# A nanobody against a TfoX N-terminal domain-containing protein

A proline set within a helix is the most distinctive residue of this site on a TfoX N-terminal domain-containing protein from Methanobacterium. Around it lie a loop tryptophan and a mixture of nonpolar and charged helical residues. The binder is a 123-residue nanobody (VHH), numbered sequentially along its chain rather than by an antibody scheme. All structures and outcomes described here are model predictions, and none comes from an experiment.

Target sequence: MKYYDEIISGKLRLQLEKEIMDWPDVSTKKMFGCPCYMVDEKIFVFLVTNGIVITQLKPDELKGLQKLTNTLYFQAGKRTVKKWTKITVTSEAELMQLLPYIKMSYNSLMGD

Starting nanobody: QVQLVESGGGLVQAGGSLRLSCAASGADVSFYTQTWFRQAPGKEREFVAAVYYEINFKTYLPSVKGRFTISRDNAKNTVYLQMSSLKPEDTAVYYCGGGDTAAGIFASALEYWGQGTQVTVSS

The two are predicted to dock like this:
């Protein structure tokens, strides 16, 4: 099963990387074909076709995000990953609006 | 009871500048977010810029980044959009919105909207 298609979502990947790769201690790695972005080997966001998955949100942050249409828990096959929020992203503008949530996820890994 | 009032729109030549203001009353404007949107005739409402107070983070539509700056004056309960190097494609009604959650950056999640202010950029 392919979760990420570069032909479809490469423009989204380029815009995301332009925004986040200059943040301290960010690294990237492909996992199951998905570009993943991490601090100390822990993922804070990764790409899927036409979307992103944000992985380190605190409960209050997650609750705020889940009020949006098209935000659901990430599905690994039929299994729901409750802490991972999948958001459909169809434009660069939508990505920029989600950037604060990506930052919140990143901040959770930066400590304190 | 929350009121957001935009001002500062007008007619400007291409390359010019304008500063939009969004004055808030009736609520604590140090909410989680305040956001600018715009809508041109025949087009969908488009995100422009937002400020996230708790994480002190600002984000912009890519086509305006470097030309527009969002800022806030807490003493005046006012959020600003400083627009520079204006282009005819920036012509739109600009709306200020506010939210008490992180979701307040999406139009569908905003609870508070201003009436809009017209910006017209002539070539």
């Amino acid at each position: 099963m392919k979760y990420y298609d570069e032909i479809i979502s490469g423009k989204l990947r380029l815009q995301l990387e332009k925004e986040i790769m200059d943040w301290p201690d960010v690294s990237t790695k492909k996992m199951f074909g998905c570009p993943c972005y991490m601090v100390d080997e822990k993922i804070f966001v990764f790409l899927v076709t036409n979307g992103i998955v944000i992985t380190q949100l605190k409960p209050d942050e997650l609750k705020g995000l889940q009020k949006l249409t098209n935000t659901l828990y990430f599905q690994a096959g039929k299994r729901t990953v409750k802490k991972w929020t999948k958001i459909t992203v169809t434009s660069e503008a939508e990505l920029m609006q989600l950037l604060p949530y990506i930052k919140m996820s990143y901040n959770s890994l930066m400590g304190d | 009871q929350v009121q957001l009032v935009e001002s500062g729109g007008g007619l400007v030549q291409a390359g010019g500048s304008l500063r939009l203001s969004c004055a808030a009353s009736g609520a604590d404007v140090s909410f989680y977010t305040q956001t600018w949107f715009r809508q041109a005739p025949g087009k969908e409402r488009e995100f422009v810029a937002a400020v996230y107070y708790e994480i002190n983070f600002k984000t912009y539509l890519p086509s305006v980044k470097g030309r527009f700056t969002i800022s806030r004056d807490n003493a005046k309960n006012t959020v600003y959009l400083q627009m520079s190097s204006l282009k005819p494609e920036d012509t739109a009604v600009y709306y200020c919105g506010g939210g008490d959650t992180a979701a307040g950056i999406f139009a569908s999640a905003l609870e508070y909207w201003g009436q809009g202010t017209q910006v017209t950029v002539s070539s």

In the starting complex, the binder's CDR2 covers the proline, target P100, and reaches W23, L99, K103 and M104. CDR3 lies against target L68, Q97, L98 and Y101, while framework residues meet E19, A93, M96 and Q97. Each trial makes one or more substitutions in the parent sequence, meaning the best design so far, and is compared with it.

## The CDR loops and the helical face

Trial 1 combines Y32W, A102H and A103S. Binder Y32, in CDR1, has no lasting contact with the target. In CDR3, A102 rests on target Y101 and A103 on L68, and both hydrogen-bond to Y101 through their backbones. The variant outperforms the starting design in silico and becomes the parent sequence. H102 lies against target G64 and Y101 and hydrogen-bonds to the latter, while W32 and S103 make no persistent contact. Binder T59 loses its hydrogen bond to the target M96 backbone and its contact with P100. Histidine's longer reach may help, but the substitutions cannot be credited separately.

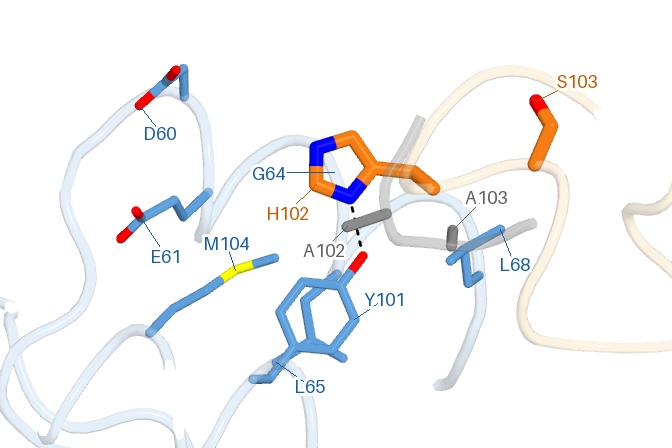
A102H and A103S near target G64, L68 and Y101, with old side chains in gray, new ones in orange and target residues in blue. In every panel, a dashed line is a polar contact in that particular model; some don't hold up in repeat predictions, and the text doesn't count them.

Trial 2 makes F57D in CDR2, where the phenylalanine sits against target W23, L99, P100 and K103. By the model, this variant is far less likely to bind. No reliable binding geometry emerges. Aspartate probably cannot cover this largely nonpolar patch, and burying its charge would be costly even with K103 nearby.

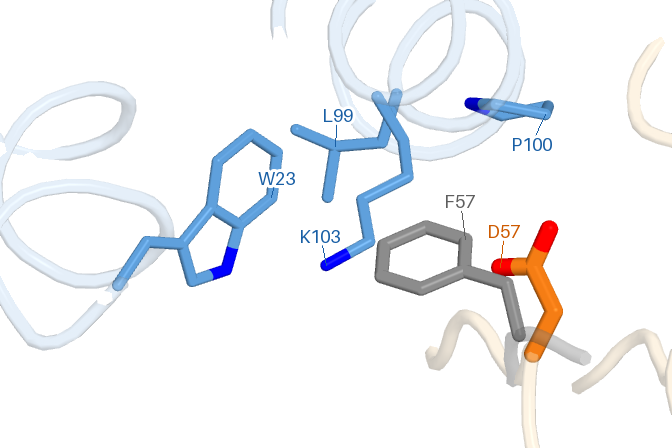
F57D, overlaid on the earlier pose, with target W23, L99, P100 and K103.

Trial 3 introduces A109T at a CDR3 alanine that only grazes target L68. The design ranks better, and T109 is carried forward. The threonine settles against L68, plausibly because its branched side chain closes a small gap. Elsewhere, binder T59 regains its hydrogen bond to M96 and trades L99 for P100, F106 reaches target T69, and P62 leaves target Q15.

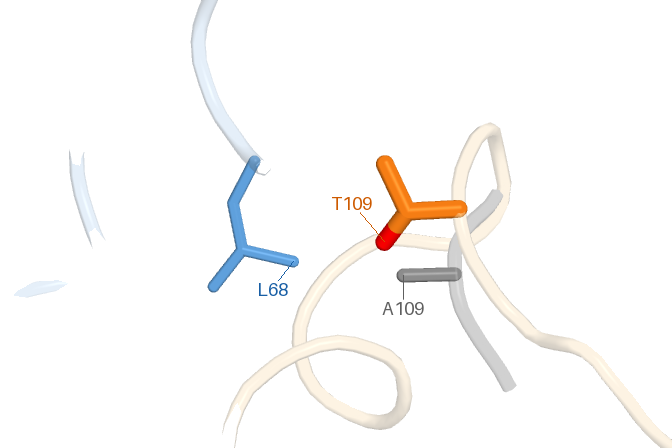
A109T beside target L68.

## Nonpolar positions in CDR2 and CDR3

Trial 4 brings together I55S, I105L and F106Y. In CDR2, I55 touches target P100, K103 and M104. In CDR3, I105 contacts Q97 and Y101, and F106 contacts L68, T69, Q97 and L98. The combination is expected to hurt greatly, and the model cannot place the binder with confidence. Serine gives up much of the nonpolar surface at position 55, which is a plausible cause, although both CDR3 side chains change at the same time.

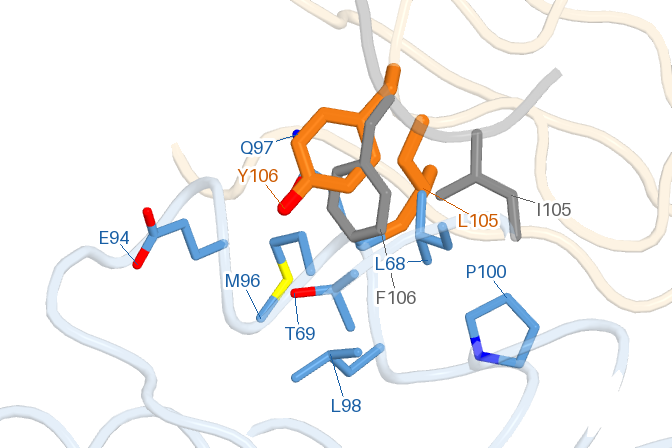
I105L and F106Y near target L68, Q97, L98 and P100.

Trial 5 tests G104R at a CDR3 glycine with no stable target contact. It ranks far worse than the parent sequence and yields no dependable pose. Lost side-chain contacts cannot explain this. The loop may need a backbone conformation that glycine adopts easily, or it may lack room for arginine.

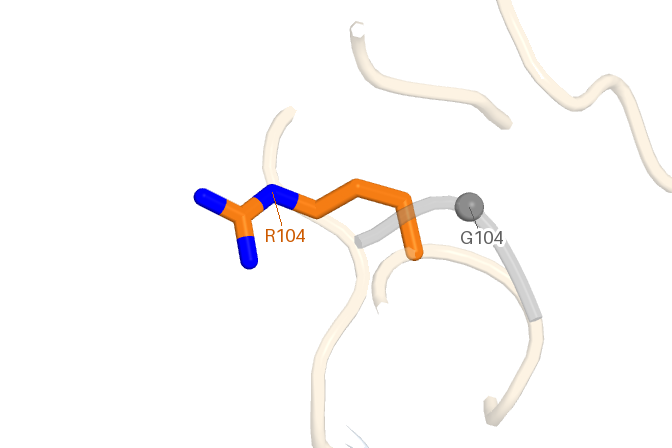
G104R, with no target residue close enough to be drawn.

Trial 6 makes F57L, replacing the ring that meets target W23, L99, P100 and K103. The variant underperforms in silico by a wide margin. Its position on the target is uncertain. Leucine is nonpolar but smaller and not flat, so hydrophobicity alone appears insufficient here.

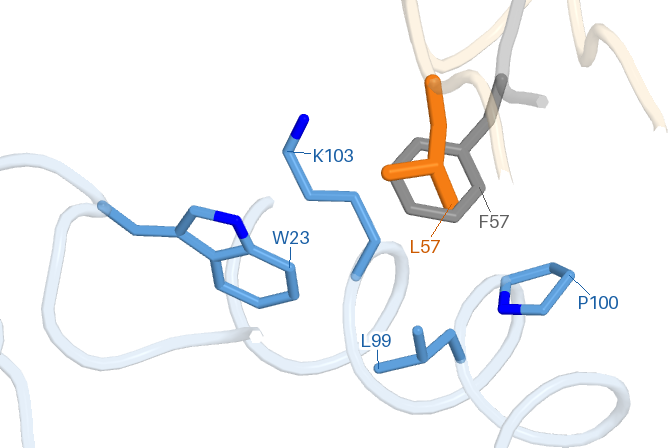
F57L with target W23, L99, P100 and K103.

## CDR2 around target P100

Trial 7 applies Y52F to a CDR2 tyrosine that contacts target P100. The model rates this design more likely to bind, and it becomes the parent sequence. F52 keeps P100 and extends to Y101 and M104, while binder P62 returns to Q15 and F106 leaves T69. Removing the hydroxyl probably lets the ring sit closer to these nonpolar surfaces without burying a polar group.

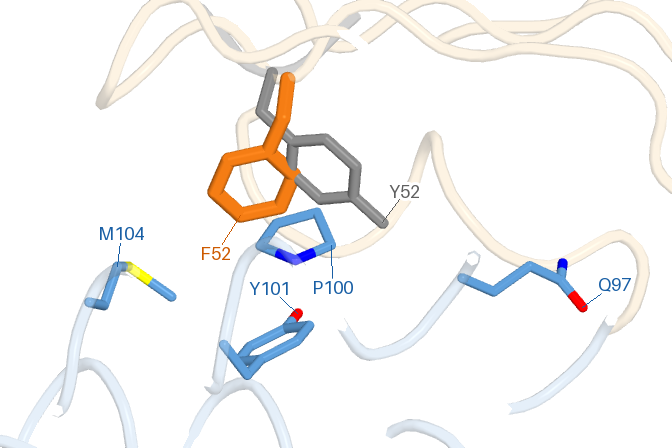
Y52F near target P100, Y101 and M104.

Trial 8 combines F52Y, F57L and K58I. Binder F52 touches target P100, Y101 and M104, F57 occupies the patch beside W23, and K58 has no regular partner on the target. This set ranks far worse, with no trustworthy pose. It recreates the Y52 and L57 pairing of trial 6, and isoleucine at position 58 does not compensate.

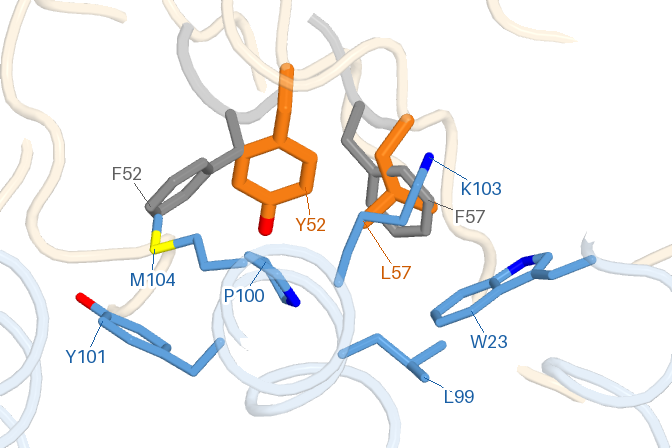
F52Y and F57L near target W23, P100, Y101 and M104.

Trial 9 makes F57L alone, now with F52 present, again removing the ring from target W23, L99, P100 and K103. The substitution is expected to hurt severely. This time the contacts can be read: L57 keeps L99 and P100 but misses W23 and K103. Binder F52 also loses Y101 and M104, and T59 loses P100, although I105 gains Y101. The ring at position 57 thus seems both to span the patch and to support its neighbors' packing.

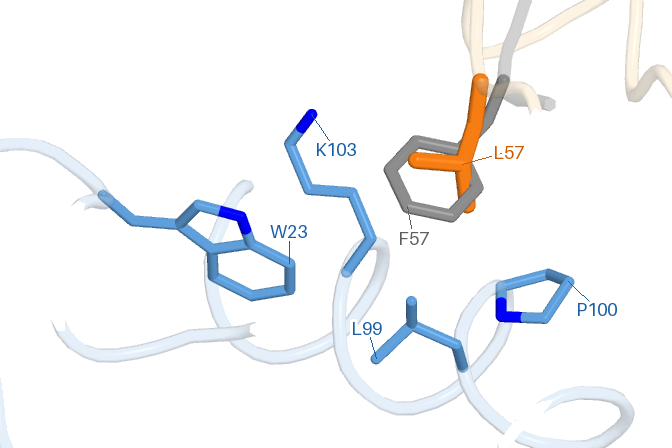
F57L against target W23, L99, P100 and K103.

## The L68 and W23 patches

Trial 10 isolates F106Y, at a CDR3 ring that contacts target L68, Q97 and L98. The variant ranks about level with the parent sequence and is not kept. Y106 retains only Q97, while binder I105 picks up L68, which may offset the loss. Tyrosine appears tolerable here, suggesting that the result of trial 4 involves I55S, I105L or the combination.

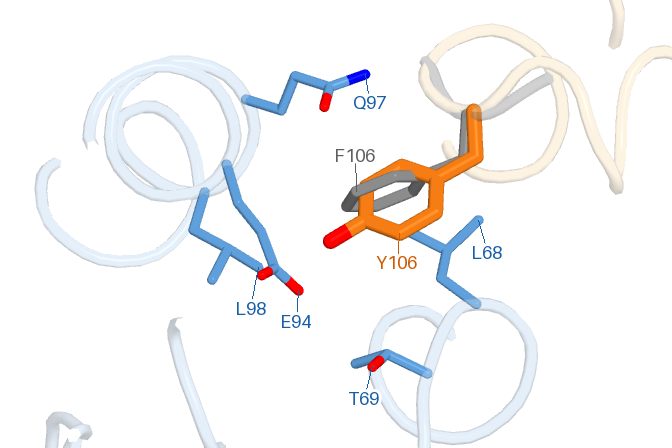
F106Y near target L68, Q97 and L98.

Trial 11 enlarges the ring facing target W23, L99, P100 and K103 with F57W. In silico, the design underperforms heavily. W57 touches the same residues, while binder I105 gains P100 and P62 loses Q15, so the contacts do not explain the drop. Together with the aspartate and leucine results, it suggests a site closely matched to phenylalanine's size and shape.

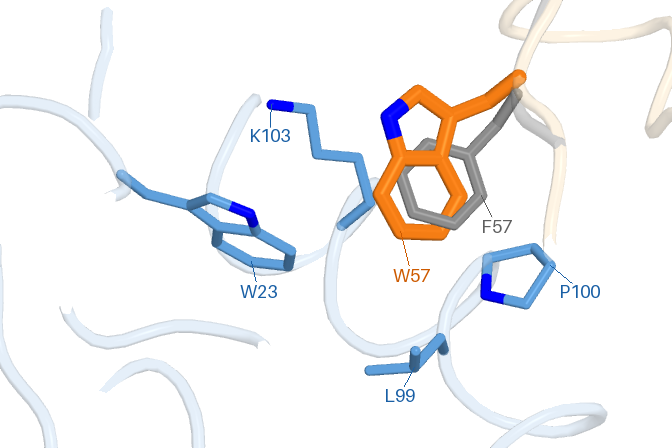
F57W with target W23, L99, P100 and K103.

Trial 12 pairs I55R with F57Q. Both original residues touch target P100 and K103, with I55 also reaching M104 and F57 reaching W23 and L99. The pair is much less likely to bind, by the model, which finds no convincing arrangement for the complex. Polar groups now face a mostly nonpolar surface, and arginine may also repel K103, but their separate effects are unknown.

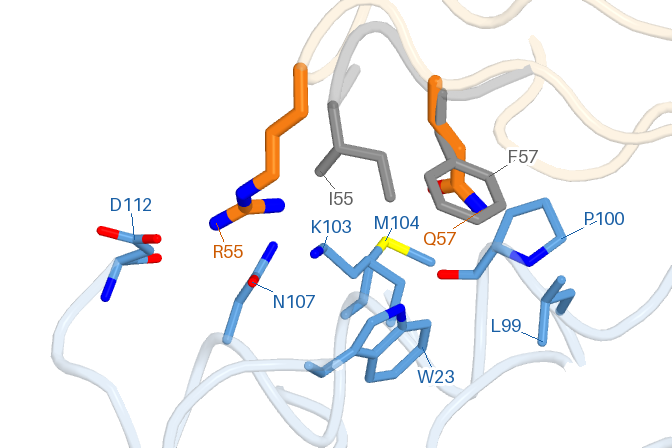
I55R and F57Q, overlaid on the earlier pose, near target W23, P100, K103 and M104.

Trial 13 makes I55E, F57L and S108Y. The first two alter the same CDR2 residues over target P100 and K103, whereas S108 in CDR3 has no consistent contact. The variant ranks far worse and has no well-defined pose. F57L alone produces a large drop, so little can be inferred about E55 or Y108, except that together they do not make up for it.

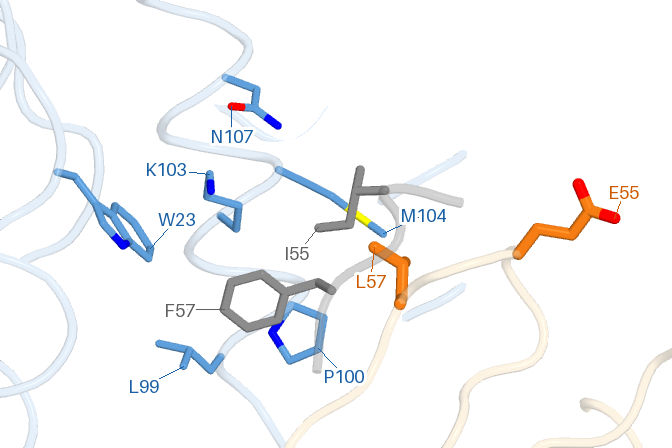
I55E and F57L near target W23, P100, K103 and M104.

## CDR3 from target D60 to L98

Trial 14 combines V29S and H102R. Binder V29, in CDR1, makes no sustained contact, while H102 touches target G64 and Y101 and hydrogen-bonds to Y101. The design outperforms the parent sequence in silico, and both substitutions are carried forward. S29 likewise has no lasting contact. R102 lies against target D60, and its backbone hydrogen-bonds to that of G64. Binder I105 gains L65 and Y101, and F106 gains E94. A long, positive side chain may suit the acidic D60 region, though no salt bridge appears and this trial does not separate the substitutions.

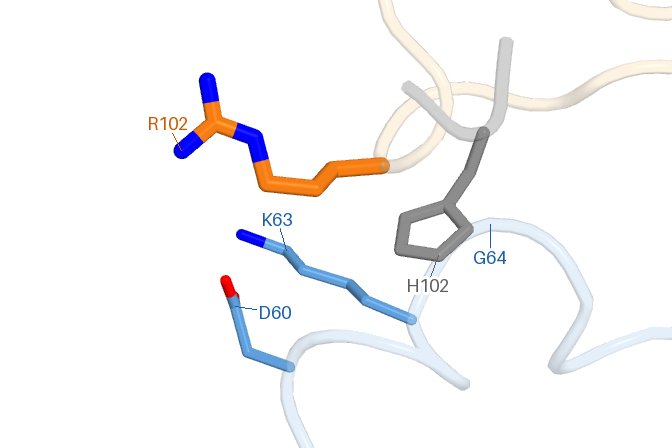
H102R, with the old binder overlaid on the new pose, near target D60, K63 and G64.

Trial 15 makes G104R in this new background, where the glycine just brushes target G64. Here the substitution is expected to hurt badly. R104 finds no steady partner. Binder R102 exchanges its packing on D60 for a salt bridge, hydrogen-bonds to Y101 through its backbone and touches M104. F52 loses Y101, and binder E54 moves away from the similarly charged target E61. Several of these changes look favorable, so the contacts explain the result poorly. As in trial 5, the loop may depend on glycine's flexibility or small size.

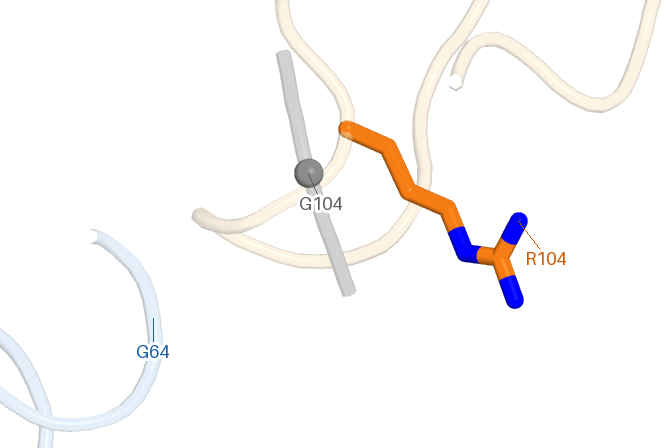
G104R beside target G64.

Trial 16 makes the reversion R102H, removing the arginine that lies on target D60 and shares a backbone hydrogen bond with G64. The variant ranks worse, so R102 stays. H102 keeps the G64 bond, hydrogen-bonds to the D60 backbone and touches K63. However, binder I105 loses L65 and Y101, and F106 loses E94, the same contacts gained in trial 14. With S29 held constant, this supports a benefit from arginine itself, perhaps through how it seats the rest of CDR3.

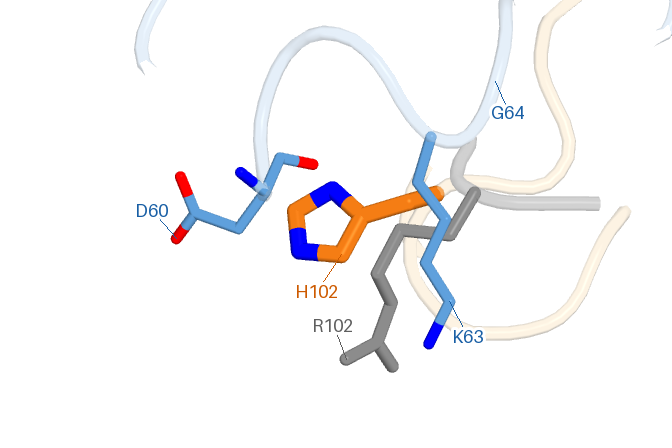
R102H near target D60, K63 and G64.

Trial 17 tests F106H, where the phenylalanine contacts target L68, E94, Q97 and L98. By the model, binding becomes far less likely. H106 retains only L68. In CDR2, F52 loses P100 and Y101 and I55 loses P100, despite new contacts from binder P62 to E92, T101 to M104 and I105 to P100. Since tyrosine is tolerated, the smaller, more polar histidine ring probably fills this site too poorly to hold the binder's orientation.

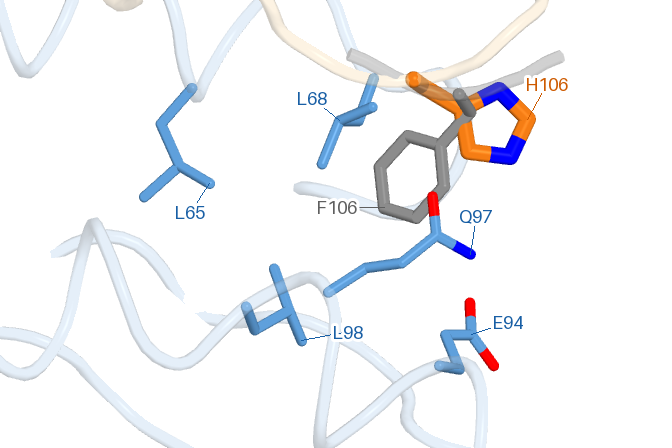
F106H near target L68, E94, Q97 and L98.

## The complete interface

The best design is that of trial 14, which carries V29S, Y32W, Y52F, A102R, A103S and A109T. It ranks far better than the starting nanobody, and its interface is predicted with confidence.

Final nanobody: QVQLVESGGGLVQAGGSLRLSCAASGADSSFWTQTWFRQAPGKEREFVAAVFYEINFKTYLPSVKGRFTISRDNAKNTVYLQMSSLKPEDTAVYYCGGGDTRSGIFASTLEYWGQGTQVTVSS

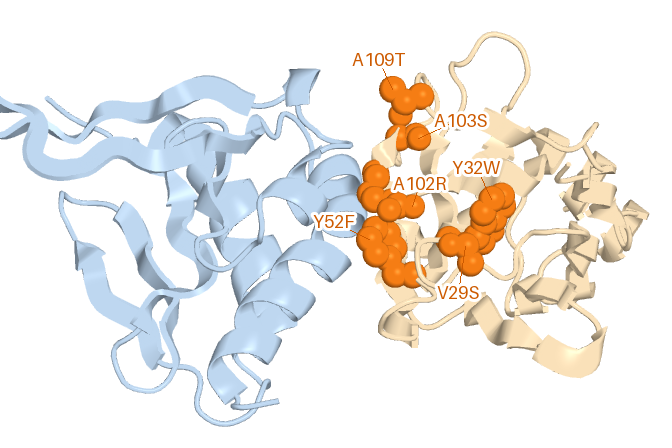
The final complex, with the target in pale blue, the binder in pale orange and side chains that differ from the start as orange spheres.

The predictions favor a closely fitted nonpolar CDR2 over target P100. Binder F57 spans W23, L99, P100 and K103, and phenylalanine is preferred to tyrosine at position 52, against P100, Y101 and M104. I55 completes this cluster, although it is only ever changed alongside other residues. Binder T59 hydrogen-bonds to the M96 backbone, and the framework adds packing on A93, M96 and Q97 and a salt bridge from K65 to target E19. These supporting positions remain untested.

In CDR3, the predictions favor arginine over histidine at 102 near target D60, glycine at 104, and phenylalanine or tyrosine at 106, where F106 covers L68, E94, Q97 and L98. I105 lies against L65, Q97 and Y101. Threonine is preferred to alanine at 109, where it first meets L68 and finally rests on K67. No individual benefit is established for S29, W32 or S103. The changes predicted to be best avoided are arginine at 104, histidine at 106, and a charged, smaller or bulkier replacement for the phenylalanine at 57.